# Shaping a minibinder against Protein FJY76_00935

Target, Protein FJY76_00935: MNQKERSFALKTARSAVELWVREGKRFKPAGTPKPFLDERGCFVTLTKYGELRGCIGYPGPVMPLIDALVGAAISACRDPRFPPLDVSELKKVKIEISVLTKPKPIRPADVKVGQDGLIIKRGFCSGLLLPQVATEHGWSREEFLSQTCVKAGLQPGAWKEKGTEILAFRAEVFSEK

Starting 76-residue binder: MELEGFKLVMSFKDFFGRTIEVYYNKEKDKVIIIEKDSDGNVTMRVKLSKPENVAFYLQFFDPSIAVAAVEEILNQ

Here is the predicted structure of the unmutated complex.
Amino acid sequence: MNQKERSFALKTARSAVELWVREGKRFKPAGTPKPFLDERGCFVTLTKYGELRGCIGYPGPVMPLIDALVGAAISACRDPRFPPLDVSELKKVKIEISVLTKPKPIRPADVKVGQDGLIIKRGFCSGLLLPQVATEHGWSREEFLSQTCVKAGLQPGAWKEKGTEILAFRAEVFSEK
Amino acid sequence: MELEGFKLVMSFKDFFGRTIEVYYNKEKDKVIIIEKDSDGNVTMRVKLSKPENVAFYLQFFDPSIAVAAVEEILNQ
């Protein structure tokens, strides 16, 4: 994303959070740029004084990015791990957005642990793991692939089999100043 | 708002207590997914152009529920 698109995303997420917290209404963006009409996943993270306050995402590329962004922003305000975000907190929270790149086919040997997120699909089975999951667990490339298969409801070795689709993606992270 | 002709085919709560409702319209061959917070407020509404994307959406909640949702839609 260029700087203009990042600014639009941040302003959209902020508007969605503000309208939801103040009025309980879903924000409707106007003049949505074309890249936000592509089907891509995203996460919205709210931090307060440097600490996690809410983080919700829709990682699957199954809806327009604009819809995932607005929904993730609202849902982060209602992250069940925390009390509902209050009006008094609005000026204290910082918004961070993670936009997932369009997934692309990748050979198992080309997977870069700590950089690539993975999607594994076969038939109706599909699973996604973010790049940081592999580093948090100290997984090798093969273990990351195997765990993504398990996430999809497949046997751990399914990534070695014909008919298993392996896709990689990256995350682009940006935040309010 | 645009649930005319859509039938609720599945409803469940995720691990975090959000309610997820799956609606299907057979004539349009479209799925609507609605998520509600613990107070019943709609936090997400998405219309899927392809019913098979319901499984990919729901897998991030529960893979077994994702399979069940597809079967329910196909049996309409």
């Amino acid at each position: 994303m260029n700087q203009k698109e990042r600014s639009f995303a941040l302003k959209t997420a902020r508007s969605a959070v503000e309208l939801w917290v103040r009025e309980g209404k879903r924000f409707k963006p106007a003049g949505t740029p074309k890249p936000f009409l592509d089907e891509r996943g995203c996460f919205v993270t709210l931090t307060k004084y440097g600490e996690l306050r809410g983080c919700i995402g829709y990682p699957g590329p199954v809806m327009p990015l604009i819809d995932a962004l607005v929904g993730a922003a609202i849902s982060a305000c209602r992250d069940p791990r925390f009390p509902p975000l209050d009006v008094s907190e609005l000026k204290k929270v910082k918004i961070e957005i993670s936009v997932l790149t369009k997934p692309k086919p990748i050979r198992p040997a080309d997977v870069k642990v700590g950089q690539d997120g993975l999607i594994i699909k076969r038939g109706f089975c599909s699973g996604l793991l973010l790049p940081q999951v592999a580093t948090e667990h100290g997984w090798s490339r093969e273990e990351f692939l195997s765990q993504t298969c398990v996430k999809a409801g497949l046997q751990p070795g399914a990534w070695k089999e014909k008919g298993t689709e392996i896709l990689a993606f990256r995350a682009e992270v940006f935040s309010e100043k | 708002m645009e649930l005319e002709g859509f039938k609720l085919v599945m409803s469940f709560k995720d691990f975090f207590g959000r309610t997820i409702e799956v609606y299907y319209n057979k004539e349009k061959d479209k799925v609507i997914i609605i998520e509600k917070d613990s107070d019943g407020n709609v936090t997400m509404r998405v219309k899927l152009s392809k019913p098979e994307n319901v499984a990919f959406y729901l897998q991030f909640f529960d893979p077994s529920i994702a399979v069940a949702a597809v079967e329910e839609i196909l049996n309409q």

The site centred on a largely nonpolar target patch, Y58, V62 and M63, met by the binder's strands and first helix. Target W20, R78 and P80 formed one flank, and target F124 through L128 another. All structures and binding effects here were predicted by computation, not observed in experiments.

Below, target residues are labelled as such; all others are the binder's.

## The first helix and neighbouring loops

Candidate 1 made the changes R45E/Q59N/A69V. Q59 had hydrogen-bonded to target S126, R45 had grazed target R26, and A69 had no steady partner. It ranked lower than the start. No reliable pose emerged to explain why.

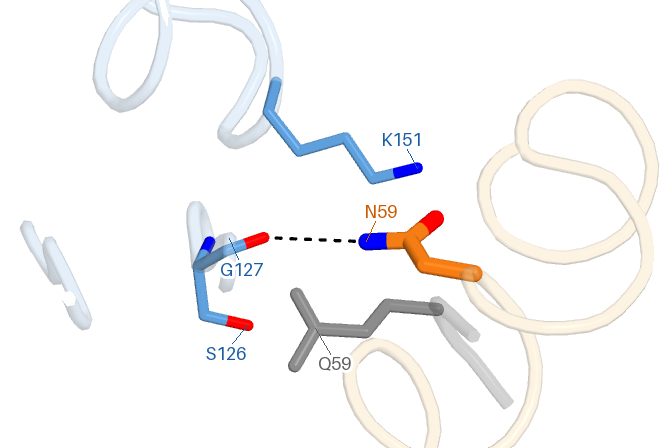
Q59N near target S126 and K151, with the old side chain gray, the new orange and target residues blue. Only one of the repeated predictions is pictured each time, with dashes for its possible hydrogen bonds; the text counts only contacts that most of the models share.

Candidate 2, F56M/Q59N/V67M, replaced F56, which lay against target G60, P61, V62, I119 and S126, along with Q59 and the unengaged V67. It ranked higher and became the best design so far. M56 added target G127 and L128 and a backbone hydrogen bond to target S126; N59 hydrogen-bonded to target K151, and M67 reached target C125. Flexible methionine may have fitted better than a rigid ring, though no change was isolated.

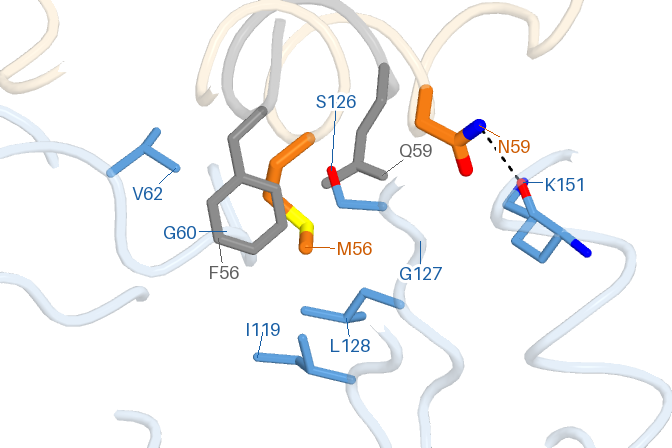
F56M/Q59N among target V62, S126, L128 and K151.

Candidate 3 added F16G/M44P/N53D to that design. F16 had touched target P80 and R81; M44, target Y58, M63 and G71; and N53, target V62. It ranked far lower, with no dependable pose. Proline may have disrupted the fourth strand, while glycine removed a contacting ring.

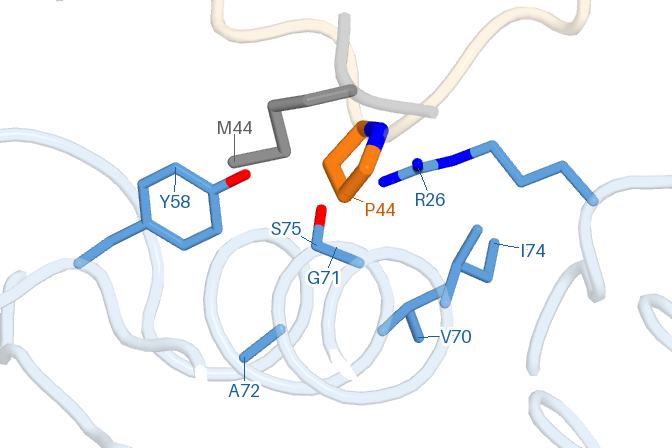
M44P laid onto the earlier pose, near target Y58 and G71.

In candidate 4, F16R/F60L/L74P, the old residues had met target P80 and R81, target F43 and P59, and target F124, respectively. It ranked lower. R16 sat near target R81, L60 touched target Y58 and P59, and P74 lost contact. Charge repulsion and a proline in the second helix were plausible costs.

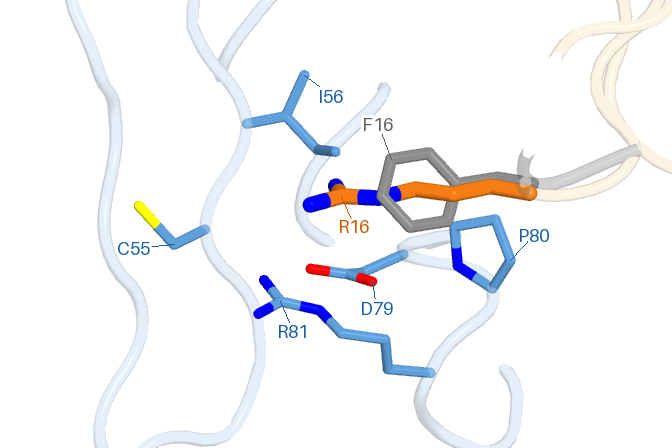
F16R beside target P80 and R81.

Candidate 5, D39Y/N59Y/P63L, altered D39, salt-bridged to target R78, and two neighbours of target K151: the hydrogen-bonded N59 and the marginal P63. It ranked lower. Y39 rested on target P84 and Y59 on target G127, L128 and K151, while L63 stayed marginal. Added packing apparently did not repay the lost polar bonds.

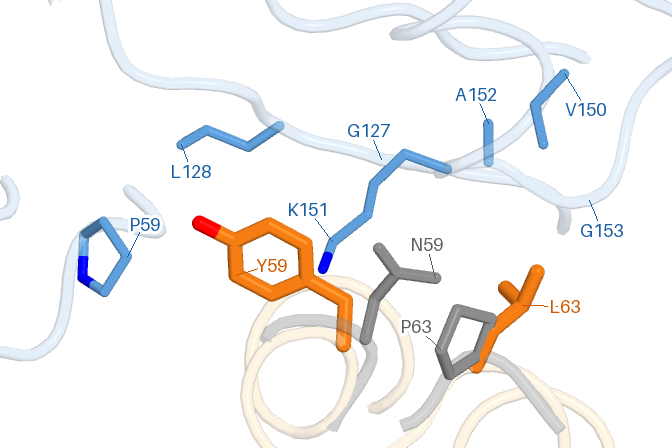
N59Y/P63L near target G127, L128 and K151.

Candidate 6 carried D37N/V46L/F60Y. D37 had salt-bridged target R78, V46 had touched target M63, and F60 had met target F43 and P59. The result ranked far lower. L46 kept its partner, but neutral N37 lost the bridge and Y60 lost target F43; either loss could have mattered.

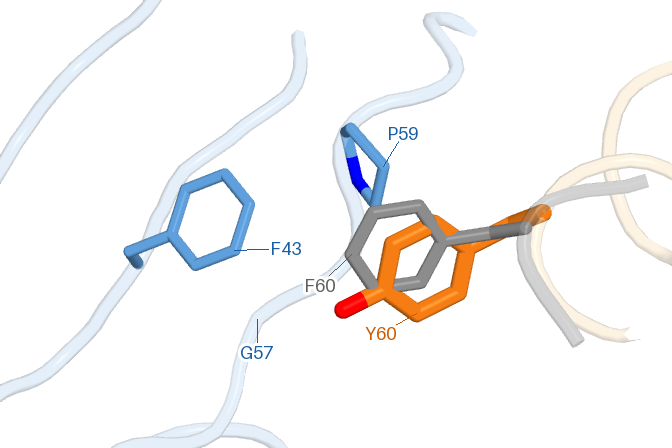
F60Y beside target F43 and P59.

Candidate 7, T43S/L48I/M56V, changed T43, which met target W20, I74 and R26, plus L48 and M56, both on target V62. It ranked far lower and could not be placed reliably. Short, branched valine probably lacked methionine's reach and suited the helix less well.

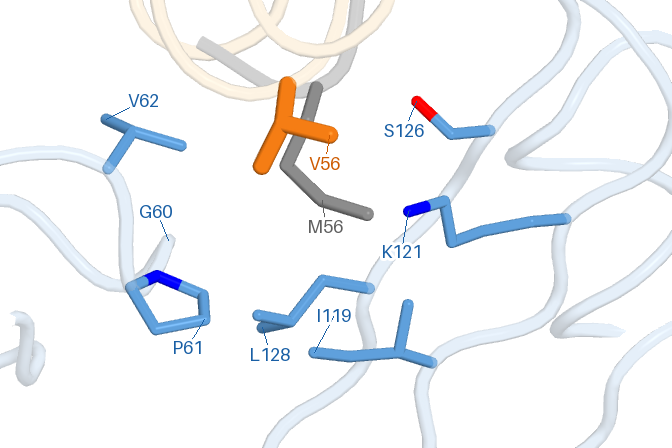
M56V among target V62, I119 and L128.

Candidate 8, L48F/N53L/F60R, replaced two residues touching target V62 and the ring on target F43 and P59. It ranked far lower. F48 and L53 kept their partner and R60 met target Y58, but the pose shifted and E35 lost its packing against target Y58. The new shapes may have fitted the old pose poorly.

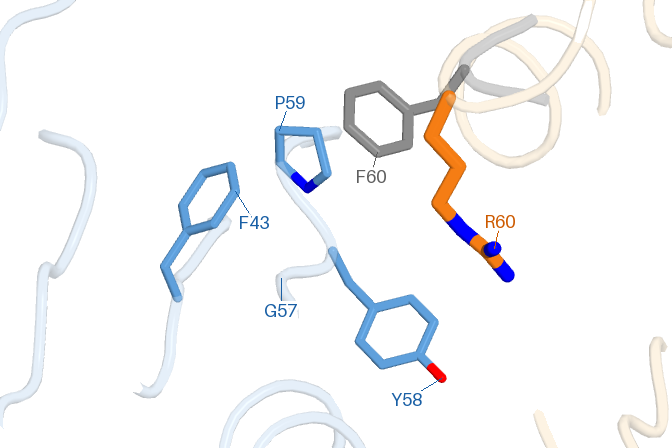
F60R near target F43, Y58 and P59.

Candidate 9 combined R45W/L48V/F60Y, at residues facing target R26, V62 and the F43–P59 pair, respectively. It ranked far lower. W45 and V48 made only glancing contact, Y60 kept only target P59, and M56 lost target G127 and L128. Looser packing was a likely cause.

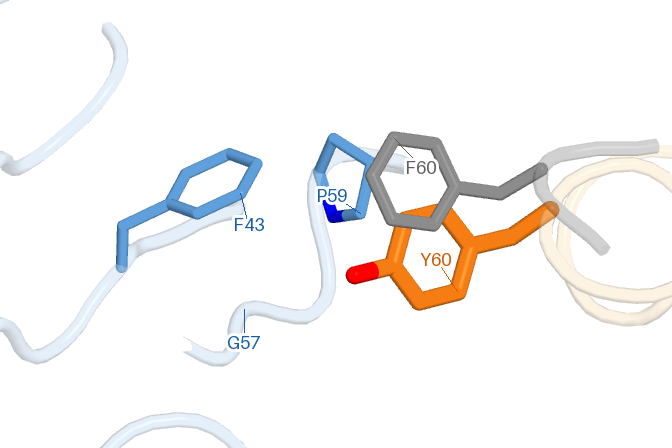
F60Y near target F43, G57 and P59.

Candidate 10 was R45H/A55K/M56F. R45 had skimmed target R26 and A55 target F124 and S126, while M56 spanned target V62 and L128. This combination ranked far lower. H45 remained peripheral and K55 hydrogen-bonded to target F124's backbone, but F56 lacked target G127, L128 and the S126 hydrogen bond, again suggesting that methionine fitted better.

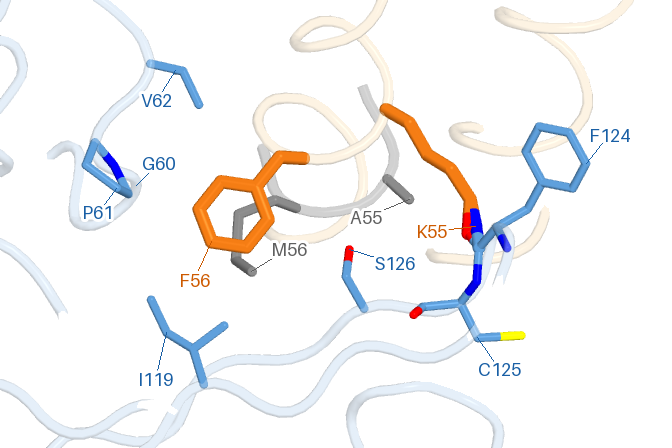
M56F/A55K beside target V62, F124 and S126.

## The fourth strand and central patch

Candidate 11, F16G/M44R/M56F, replaced the ring on target P80 and the methionines on target M63 and V62. It ranked far lower, without a trustworthy pose. Placing charged R44 against a nonpolar patch was one possible penalty among several.

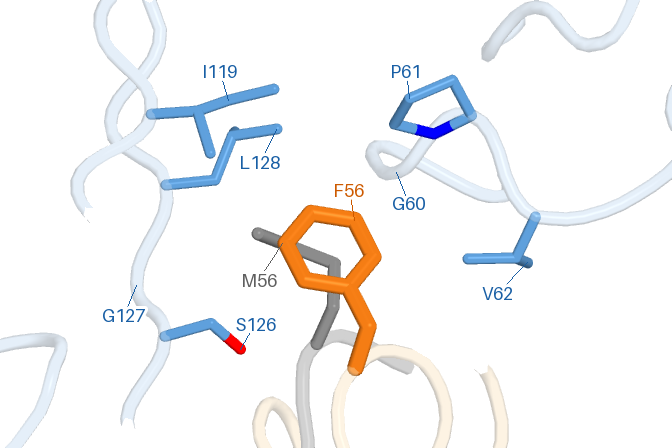
M56F among target V62, I119 and S126.

Candidate 12 introduced T43E/L48M/N53L. T43 had touched target W20 and I74 and bonded through its backbone to target R26; the others had met target V62. It ranked far lower. M48 and L53 kept their partner, while E43 gained a salt bridge to target R78 and D37 lost its own. The two acids may have competed for one arginine.

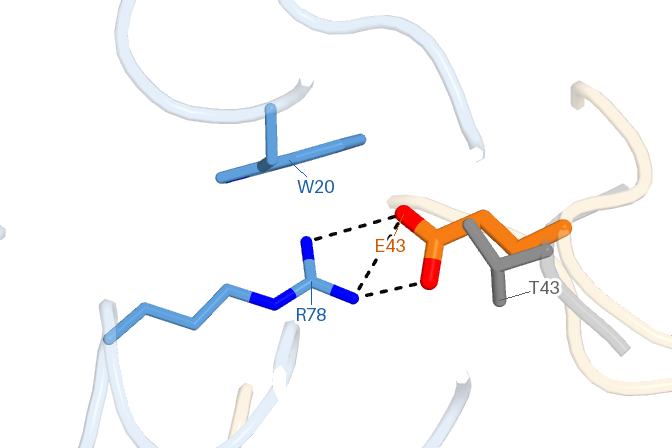
T43E near target W20 and R78, with the old binder laid onto the new pose.

Candidate 13 introduced N41K/N53Y/F60K. N41 had touched target W20, N53 target V62, and F60 target F43 and P59. It ranked higher, becoming the best design so far. K41 and Y53 kept those partners, Y53 added a hydrogen bond to target E39, and K60 bonded to target G57's backbone. Together, the new polar contacts may have outweighed the lost ring.

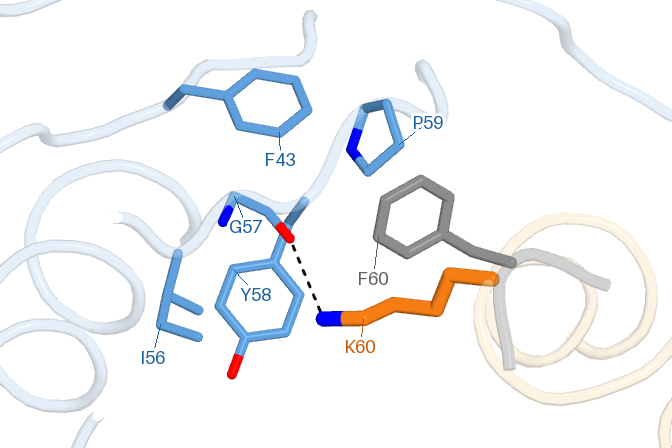
F60K near target F43, G57 and P59.

Candidate 14 applied K41N/M44F/Y53D/N59D to that design. K41 had met target W20 and M44 the central patch, while Y53 and N59 had bonded to target E39 and K151, respectively. It ranked far lower. N41 and F44 kept their partners and D59 salt-bridged target K151, but D53 approached target E39, and Y57 lost target V62 and M63. Repulsion between acids and crowding by F44 were possible causes.

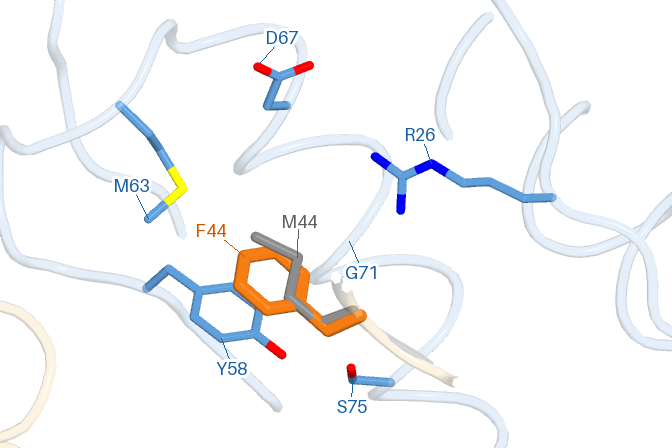
M44F against target Y58, M63 and G71.

## The flanks of the site

Candidate 15, E52Y/A55N/N59L, changed E52 on target F124, A55 loosely beside it, and N59, hydrogen-bonded to target S126 and K151. It ranked far lower, and its pose was uncertain. Leucine's inability to form side-chain hydrogen bonds may have contributed.

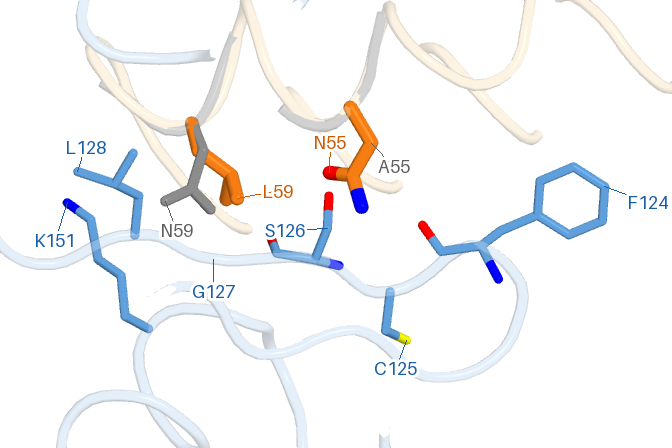
N59L/A55N laid onto the earlier pose, near target F124, S126 and K151.

Candidate 16 carried F15E/F16Y/R45E/K47E. F16 had rested on target P80 and R45 had brushed target R26; the others lacked steady partners. It ranked higher and became the best design so far. Y16 kept target P80, while the glutamates made little or no contact. V46 gained target D67 and N59 gained target G127 and L128, yet Y53 and N59 lost hydrogen bonds. These contacts did not clearly explain the gain.

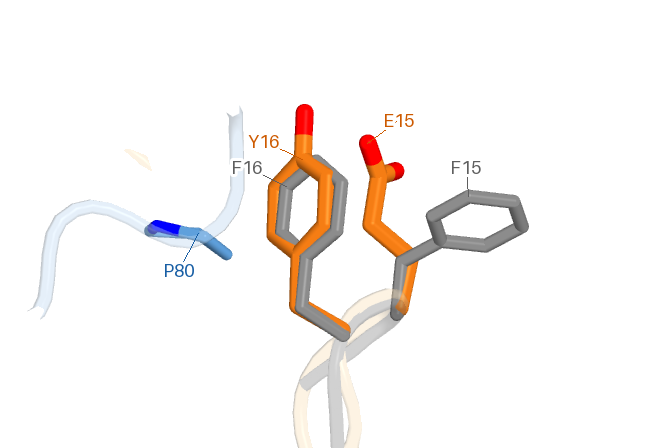
F16Y/F15E beside target P80.

Candidate 17 added E47I/N59Y/K60E. E47 had grazed target M63 and K60 target K151, while N59 had hydrogen-bonded to target L128 and K151. It ranked lower. I47 had no steady partner, Y59 bonded to the backbone of target K151 through G153, and E60 salt-bridged target K151. However, M56 lost target I119 and G127, so the new bonds may have come at the expense of helix packing.

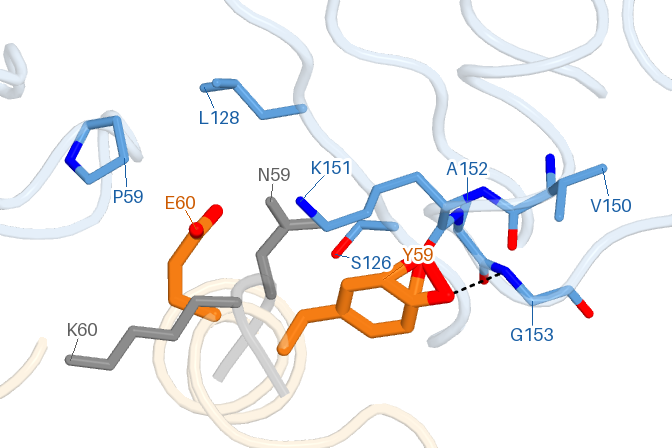
N59Y/K60E near target P59, K151 and G153.

## The whole interface

Candidate 16 was the overall best and ranked far higher than the start, carrying F15E/F16Y/N41K/R45E/K47E/N53Y/F56M/Q59N/F60K/V67M.

Final binder: MELEGFKLVMSFKDEYGRTIEVYYNKEKDKVIIIEKDSDGKVTMEVELSKPEYVAMYLNKFDPSIAMAAVEEILNQ

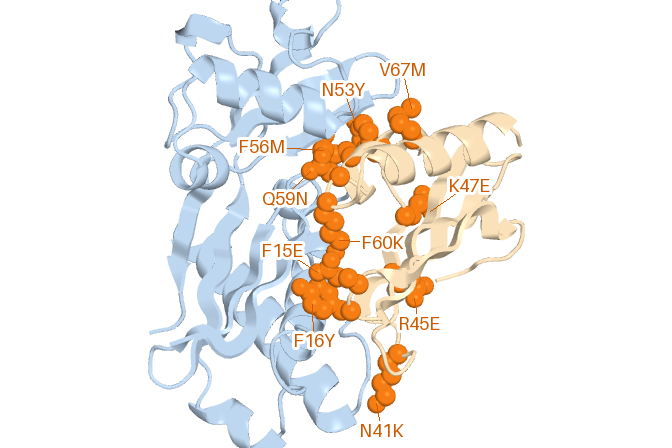
The final complex, with the target pale blue, the binder pale orange and changed side chains as orange spheres.

Because changes came in groups, preferences at single positions remained inferences. The predictions favored a largely nonpolar centre, with M44, V46, Y53 and Y57 covering target Y58, V62 and M63. They favored flexible M56 reaching toward target L128, and small, polar N59 beside target K151. On the flanks, the higher-ranked designs kept acidic D37 and D39 at target R78, T43 by target W20, an aromatic residue 16 on target P80, and nonpolar M67, V70 and L74 along target F124 and C125.

The predictions disfavored combinations that put proline in a strand or helix, brought like charges together, broke the existing bridges to target R78, or replaced M44, L48, M56 or N59, even when a new salt bridge appeared in exchange.